The binder covers a surface of the small subunit of acetolactate synthase from Bacillota, made up of a helix, the loop that follows it, an exposed strand edge and a stretch near the C-terminus. All structures and binding effects described here are predicted by computation, not measured.

Target sequence: MKHLHVLTVLVENNAGVLSRVAGLFARRAYNIDSLSVGETEDPAKSRMTIATHADDATLTQIKHQLAKLNEVLEIAELNKENAALREHVLIKVAAKERSAVMEICDIFRARIVDISRETLTAELTGGPSKINAFIDQLEQHEIKDLVRTGLTGLPRG

Starting 92-residue minibinder: GDEAEEILSLLRRVEEALRRGESADDVLAEARRKAARSGSKRLSAVLAFAEFAARQSARRPSDTLPSLHASFSRGKTLSLSFSFNRRRRRRQ

Modelled complex:
């Protein structure tokens, strides 16, 4: 059964690694829900956070194939218990029911960052379930635009 | 800097093409030629990232929308991310 899995992958920081990861995913037909990558405190290294819906067998294949790449230094699976997982979202919503939208934002502690006659725009940073629940609650209010960064994360401790 | 603006423009153009269901091939080919002329390793890495996002987008159902992002400090690209989200159905 397919579930959300999140991998953190520490890599050498060069252009070749992204191309090789892309090729691996293309050859094996793996899908990605989101990918983030950025430099670590060591500028020679970058960390990728890969979110994917996959069954256990597919996840095992992904980990094994990534581990074969010379540029891959570490791979670990992240979850709510062992990691801080965060995503940032911006949502623009029609202002027809302004009070209702504002109440949802208050409940989720989202910040309203723009107001016009036609729309409200809110931002939220949080874990996967909070972000998804926030979006689900706003679906009834005609979402005009939605931008999500995708998950990023670090192990706890 | 000028390179940061170039990176943001590239990612915006790729994202726009993909959101329209169009190919990003022309945008990417132009960026590839530019990266080759400049020798910039950062632009080459961003290009590889954008190509990855485009290939992943092509595998997604037509009802998904990509988002591509870059974050900078002191003119350096600190992070890149892409994600896919489903188009929202109209409220009944």

The binder lays its third helix against the target's helix and loop, and its second strand pairs with the target strand running from Asp33 to Glu39. Each step mutates the working design, the best so far, and is compared with it. Mutations always refer to the binder.

## Step 1: F52W/R59K

F52W/R59K is expected to be a much weaker binder, with no reliable bound arrangement. In the starting design, Phe52 sits among the target's Val21, Ala22, Phe25, Ile32 and Leu35, and Arg59 hydrogen-bonds to Asn31 and the Ala29 backbone. Tryptophan may be too large for that hydrophobic patch, although the lysine could also contribute.

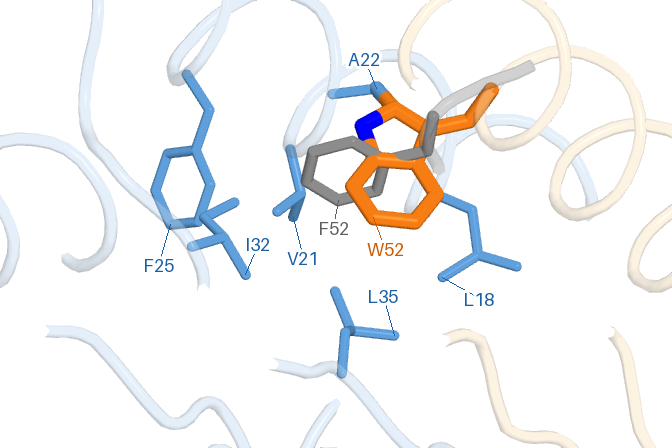
F52W near target Val21, Ala22, Phe25, Ile32 and Leu35, with the old side chain gray, the new one orange and target residues blue. Throughout, dashed lines are the polar contacts of just the one model drawn; some don't hold up in repeat predictions, and the text doesn't count them.

## Step 2: R60K/S79F

R60K/S79F scores above the starting design and becomes the working design. Lys60, in a binder loop, keeps the hydrogen bond to the target's Ile32 backbone but gives up the salt bridge to Asp33. On the second strand, Ser79 hardly reaches the target, whereas Phe79 rests on Ser36 and Val37. This added coverage may outweigh the lost charge pair.

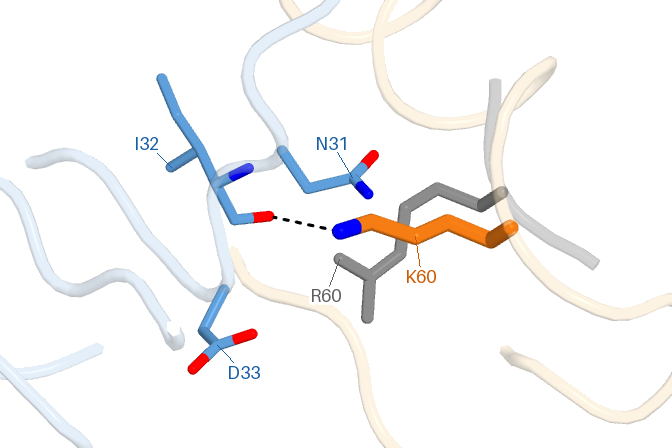
R60K beside target Asn31, Ile32 and Asp33.

## Step 3: F82N/R89F

F82N/R89F ranks far lower. Asn82 preserves strand pairing with the target's Leu35 but loses the phenylalanine's packing against Ile32 and Leu35, and binder Phe52 lets go of Val21. Loop position 89 only grazes the target either way, so a polar group amid hydrophobic residues is the likelier cause.

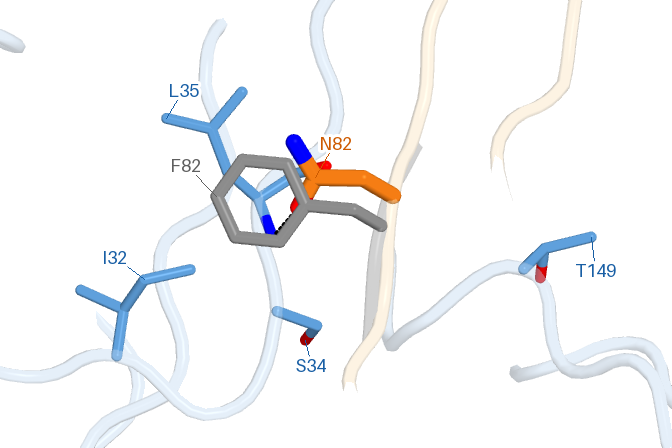
F82N with target Ile32, Ser34, Leu35 and Thr149.

## Step 4: F52H/L80M

F52H/L80M is a poorer predicted binder. Met80 pairs and packs with the target's Val37 just as leucine does. His52, smaller and more polar than phenylalanine, retains Ala22 and Ile32 but loses Leu18, Val21, Phe25 and Leu35, which suggests an underfilled hydrophobic patch.

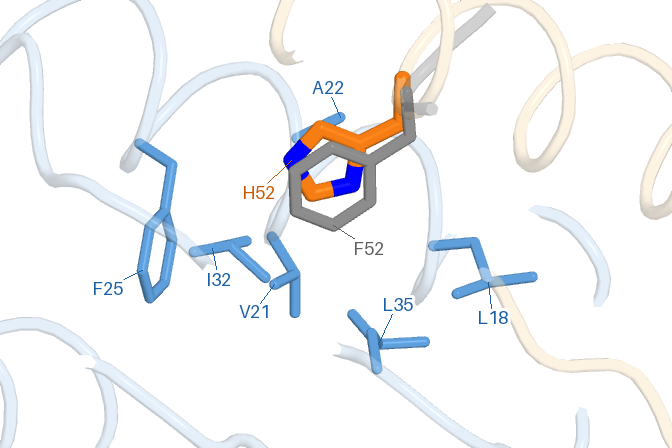
F52H among target Leu18, Val21, Ala22, Phe25, Ile32 and Leu35.

## Step 5: H69V/F82M

H69V/F82M is predicted to be advantageous and is carried forward. Val69, on the first strand, touches the target's Thr149 as histidine does, and Met82 keeps the contacts with Ile32 and Leu35. Elsewhere, binder Leu65 gains Leu146, and Phe84 takes over from Phe52 against Ile32. Flexible methionine may let the interface settle, but neither mutation is tested alone.

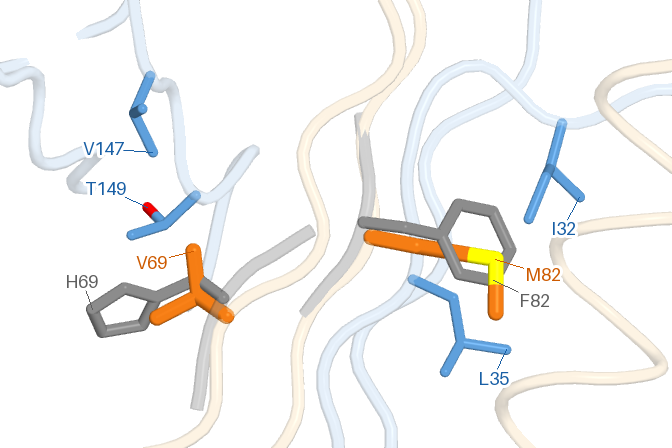
F82M and H69V with target Ile32, Leu35, Val147 and Thr149.

## Step 6: R42Q/A45K

R42Q/A45K ranks about level with the working design and is not kept. Both positions lie on the third helix, where residue 42 has no lasting target contact. Lys45 reaches further than alanine, hydrogen-bonding to the target's Asn13 and touching Ala15, but these peripheral contacts bring no evident gain.

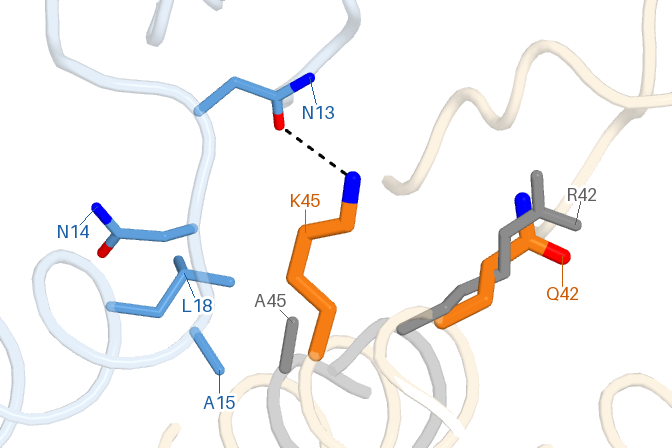
A45K and R42Q, with target Asn13, Asn14, Ala15 and Leu18.

## Step 7: F49V/R89Y

F49V/R89Y scores far below the working design. On the third helix, Phe49 spans the target's Leu18 and Leu35, while the shorter valine reaches only Leu18. Tyr89 gains contact with Glu139, but binder Leu65, Phe79 and Phe84 each lose a hydrophobic partner. A gap between the target's helix and strand is a plausible cause.

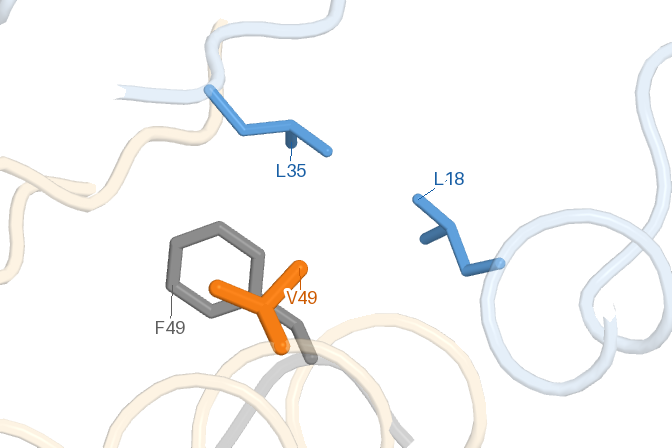
F49V next to target Leu18 and Leu35.

## Step 8: S44A/A48V

S44A/A48V is predicted to be tolerated, without improvement, and is set aside. Helix position 44 stays clear of the target. Val48 packs against the target's Leu18 and Ser19, which alanine only brushes, but binder Leu80 loses its packing on Val37, perhaps cancelling the gain.

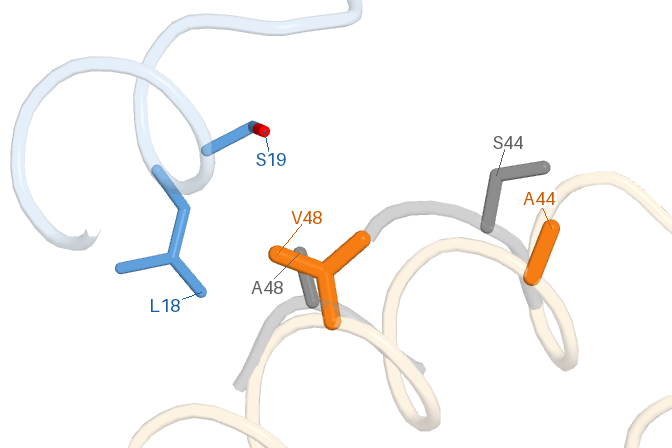
A48V and S44A, with target Leu18 and Ser19.

## Step 9: Q56N/F84E

Q56N/F84E is predicted to be severely damaging, leaving no trustworthy complex. In the working design, Gln56 reaches from the third helix to hydrogen-bond with the target backbone at Tyr30 and Ile32, and asparagine may be too short to do so. Phe84 covers Ile32 and pairs with the Asp33 backbone, so glutamate would put a negative charge beside hydrophobic and acidic neighbours.

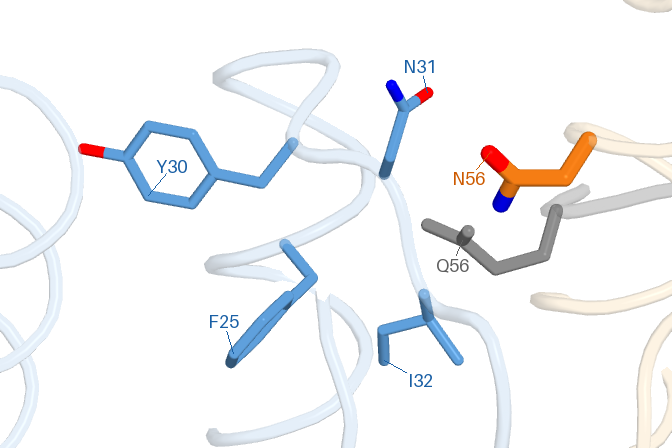
Q56N near target Phe25, Tyr30, Asn31 and Ile32.

## Step 10: K60R/F79M

K60R/F79M is expected to be a weaker binder. Arg60 restores the salt bridge to the target's Asp33, while Met79 touches Ser36 but not Val37. Together with step 2, this suggests that a ring at 79 matters more than that salt bridge, though the two positions change together both times.

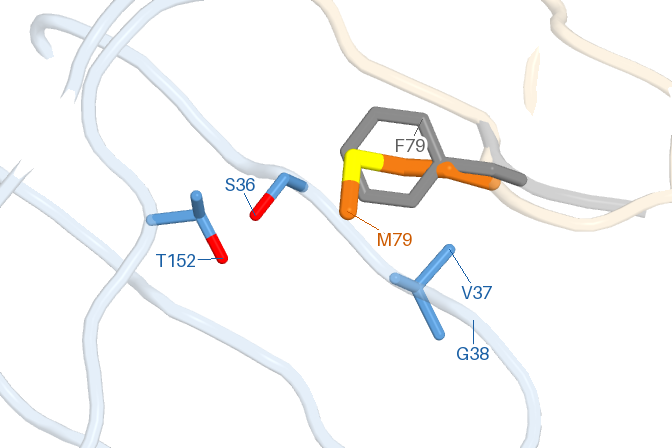
F79M beside target Ser36, Val37, Gly38 and Thr152.

## Step 11: F49L/V69R

F49L/V69R ranks lower. Arg69 adds the target's Val147 to its contact with Thr149, but Leu49, like valine before it, holds Leu18 and misses Leu35. Binder Leu65 and Phe84 again lose their packing. The repeated pattern suggests that position 49 needs the reach of phenylalanine.

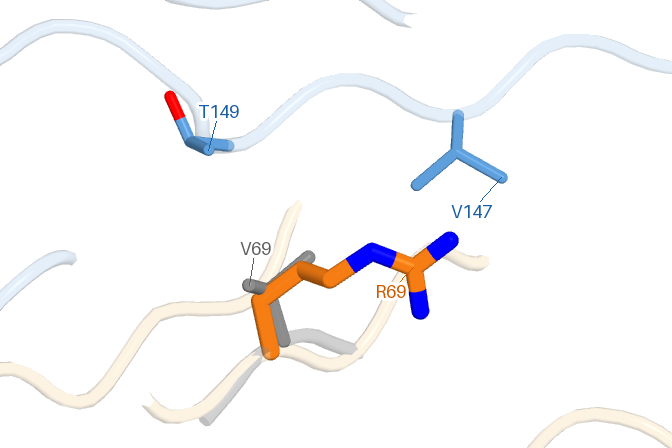
V69R with target Val147 and Thr149.

## Step 12: S67Q/F84Y

S67Q/F84Y is a far poorer predicted binder and finds no dependable placement. Ser67, on the first strand, fits against the target's Val147 and Arg148 and hydrogen-bonds to the Arg148 backbone. Glutamine may crowd that site, and tyrosine's hydroxyl may be unwelcome where Phe84 meets the target's Ile32.

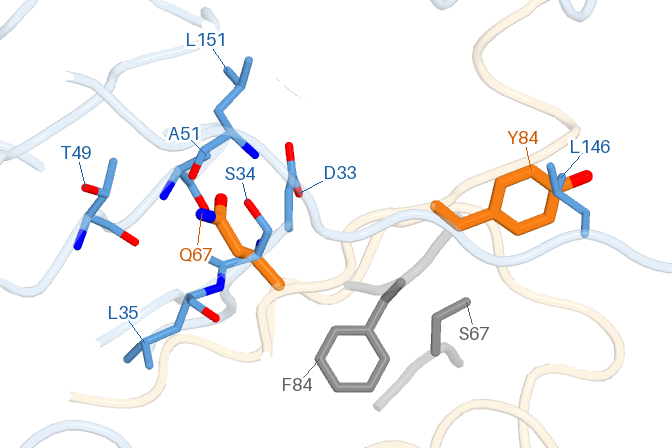
S67Q/F84Y laid onto the earlier design's pose, with target Asp33, Ser34, Leu35, Leu146 and Leu151.

## Step 13: R19K/F84Q

R19K/F84Q also scores far below the working design, with no credible docking. Arg19, on the first helix, forms a salt bridge with the target's Asp145 and a hydrogen bond to the Leu146 backbone. Lysine keeps the charge but has less reach and bonding capacity. Glutamine at 84 would replace the ring on the target's Ile32 with a polar amide.

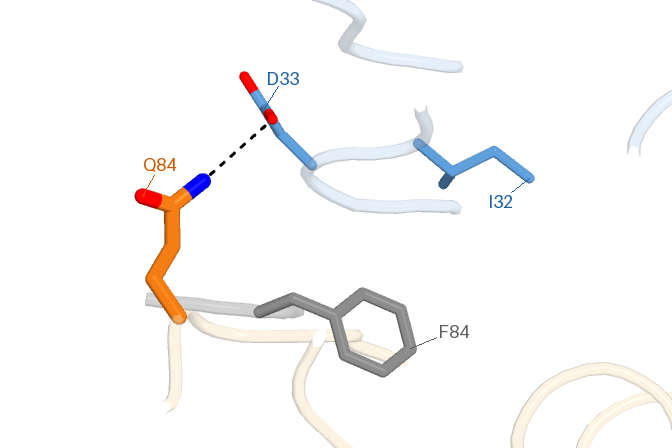
F84Q beside target Ile32 and Asp33.

## Step 14: R19Y/F52L

R19Y/F52L is predicted to be damaging. Tyr19 makes neither of arginine's bonds to the target. Leu52 stays in the hydrophobic patch but trades Val21 and Leu35 for Ala26 and Ile32. A new salt bridge from binder Lys76 to target Glu39 apparently does not compensate.

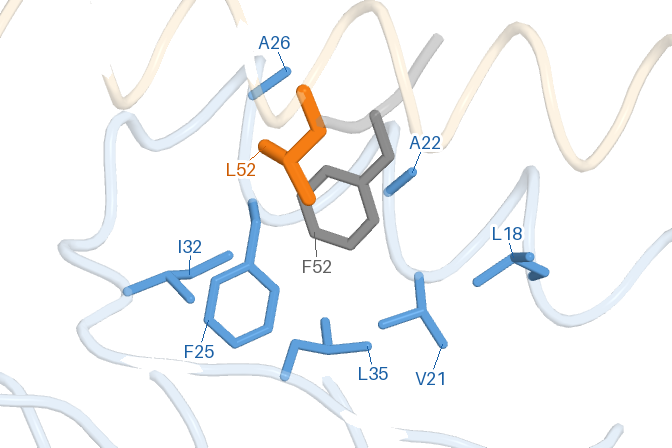
F52L among target Leu18, Val21, Ala22, Phe25, Ala26, Ile32 and Leu35.

## Step 15: M82H/F84K

M82H/F84K ranks much lower, and the binder's position becomes uncertain. Met82 and Phe84 both present hydrophobic side chains to the target's Ile32, with Met82 also covering Leu35. Histidine and lysine make this face of the strand polar, which probably suits it poorly, in line with steps 3, 9 and 13.

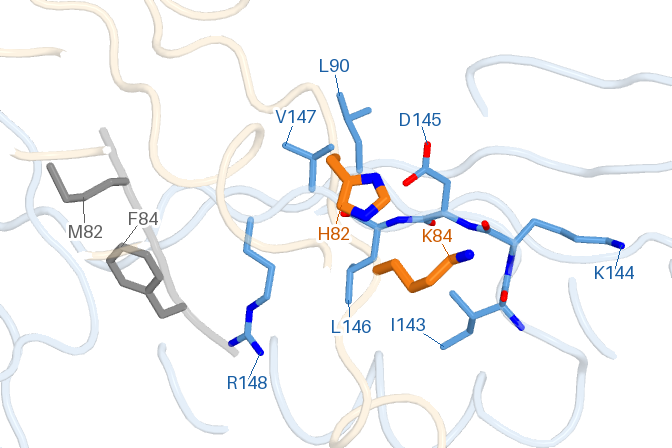
M82H/F84K laid onto the earlier design's pose, with target Leu90 and Ile143 to Arg148.

## Step 16: R19Q/S81T

R19Q/S81T scores below the working design. On the second strand, Thr81 reproduces serine's contacts with the target's Ser36 and Thr149. Neutral Gln19 loses the bonds to Asp145 and Leu146, and binder Leu65 also leaves Leu146. Losing the arginine is therefore the more likely explanation.

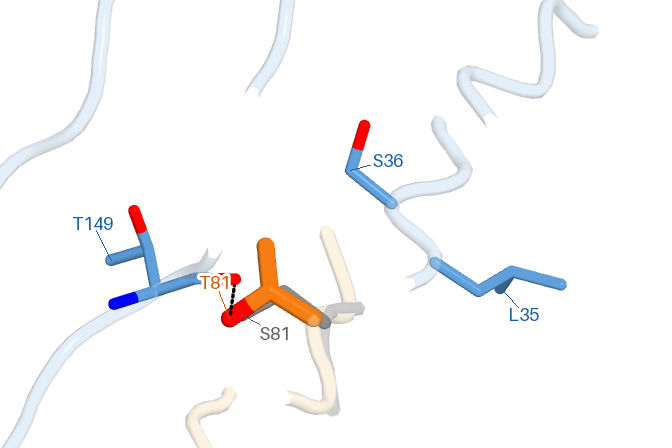
S81T with target Leu35, Ser36 and Thr149.

## Step 17: E16R/R59Q

E16R/R59Q leaves predicted binding essentially unchanged and is not adopted. Position 16, on the first helix, has no persistent target contact with either charge. Gln59 still hydrogen-bonds to the target's Asn31 and moves its backbone bond from Ala29 to Tyr30, so a positive charge seems dispensable here.

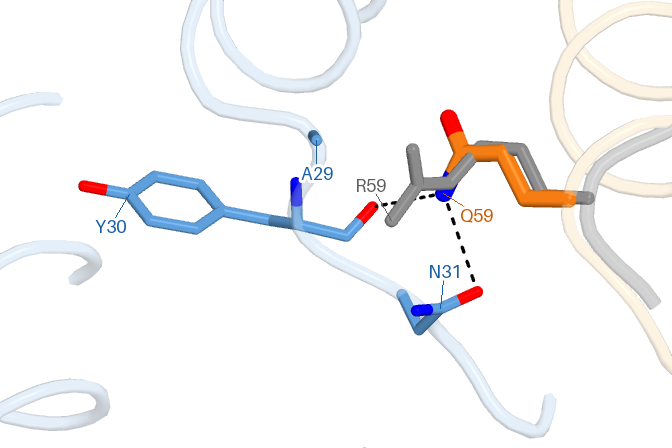
R59Q near target Ala29, Tyr30 and Asn31.

## Step 18: K60M/R90A

K60M/R90A is expected to be a much weaker binder. Methionine cannot donate lysine's hydrogen bond to the target's Ile32 backbone, and binder Gln56 loses its own bonds to that loop. Arg90, in the binder's tail, only skims Glu139 and Gln140 before its replacement, so disruption around position 60 seems the likelier cause.

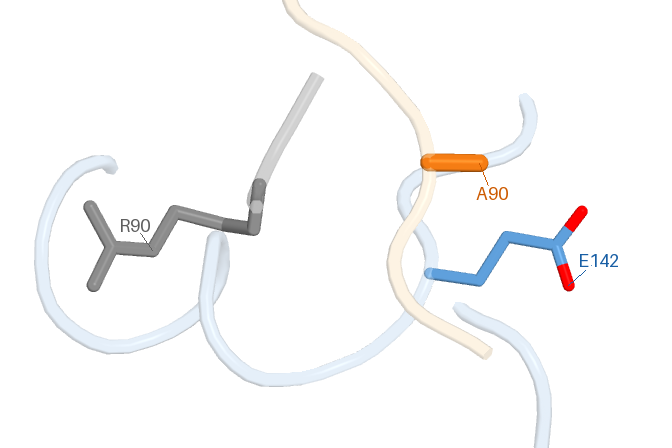
R90A near target Glu142, with the old binder laid onto the new pose.

## The resulting design

The best design is that of step 5, carrying R60K/H69V/S79F/F82M. It ranks far higher than the starting design, and its interface is predicted with confidence.

Final sequence: GDEAEEILSLLRRVEEALRRGESADDVLAEARRKAARSGSKRLSAVLAFAEFAARQSARKPSDTLPSLVASFSRGKTLFLSMSFNRRRRRRQ

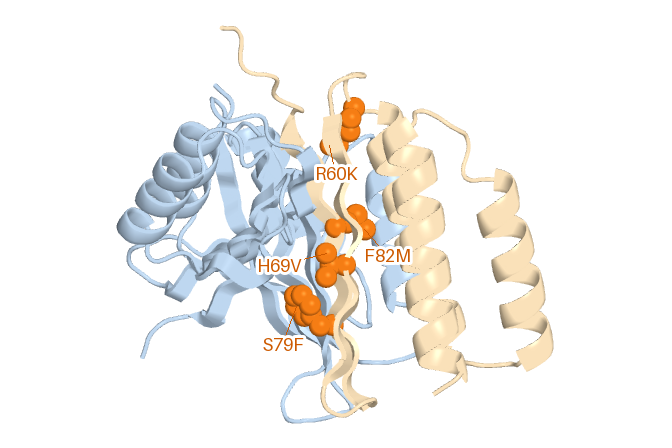
The final complex, with the target pale blue, the binder pale orange and side chains that differ from the start as orange spheres.

## What the target wants

Because mutations come in pairs, preferences at single positions are inferences. The predictions favor a binder strand paired with the target's Asp33 to Val37, alongside hydrophobic cover for Leu18, Val21, Phe25, Ile32 and Leu35. In the binder, that means phenylalanine at 49, 52 and 84, methionine or phenylalanine at 82, and a ring at 79 over the target's Ser36 and Val37.

Around this core, they favor side chains that hydrogen-bond to the target's backbone. Binder Gln56, arginine or glutamine at 59, and lysine or arginine at 60 engage the loop from Ala29 to Ile32. Binder Arg19 and Ser67 hold the target's Asp145 to Arg148, with Val69 against Thr149.

The changes to avoid, by these predictions, are shorter side chains at 49, larger or smaller ones at 52, polar groups at 82 or 84, and loss of Arg19 or the hydrogen-bond donor at 60. Extra peripheral contacts from 45 or 48 bring no predicted benefit.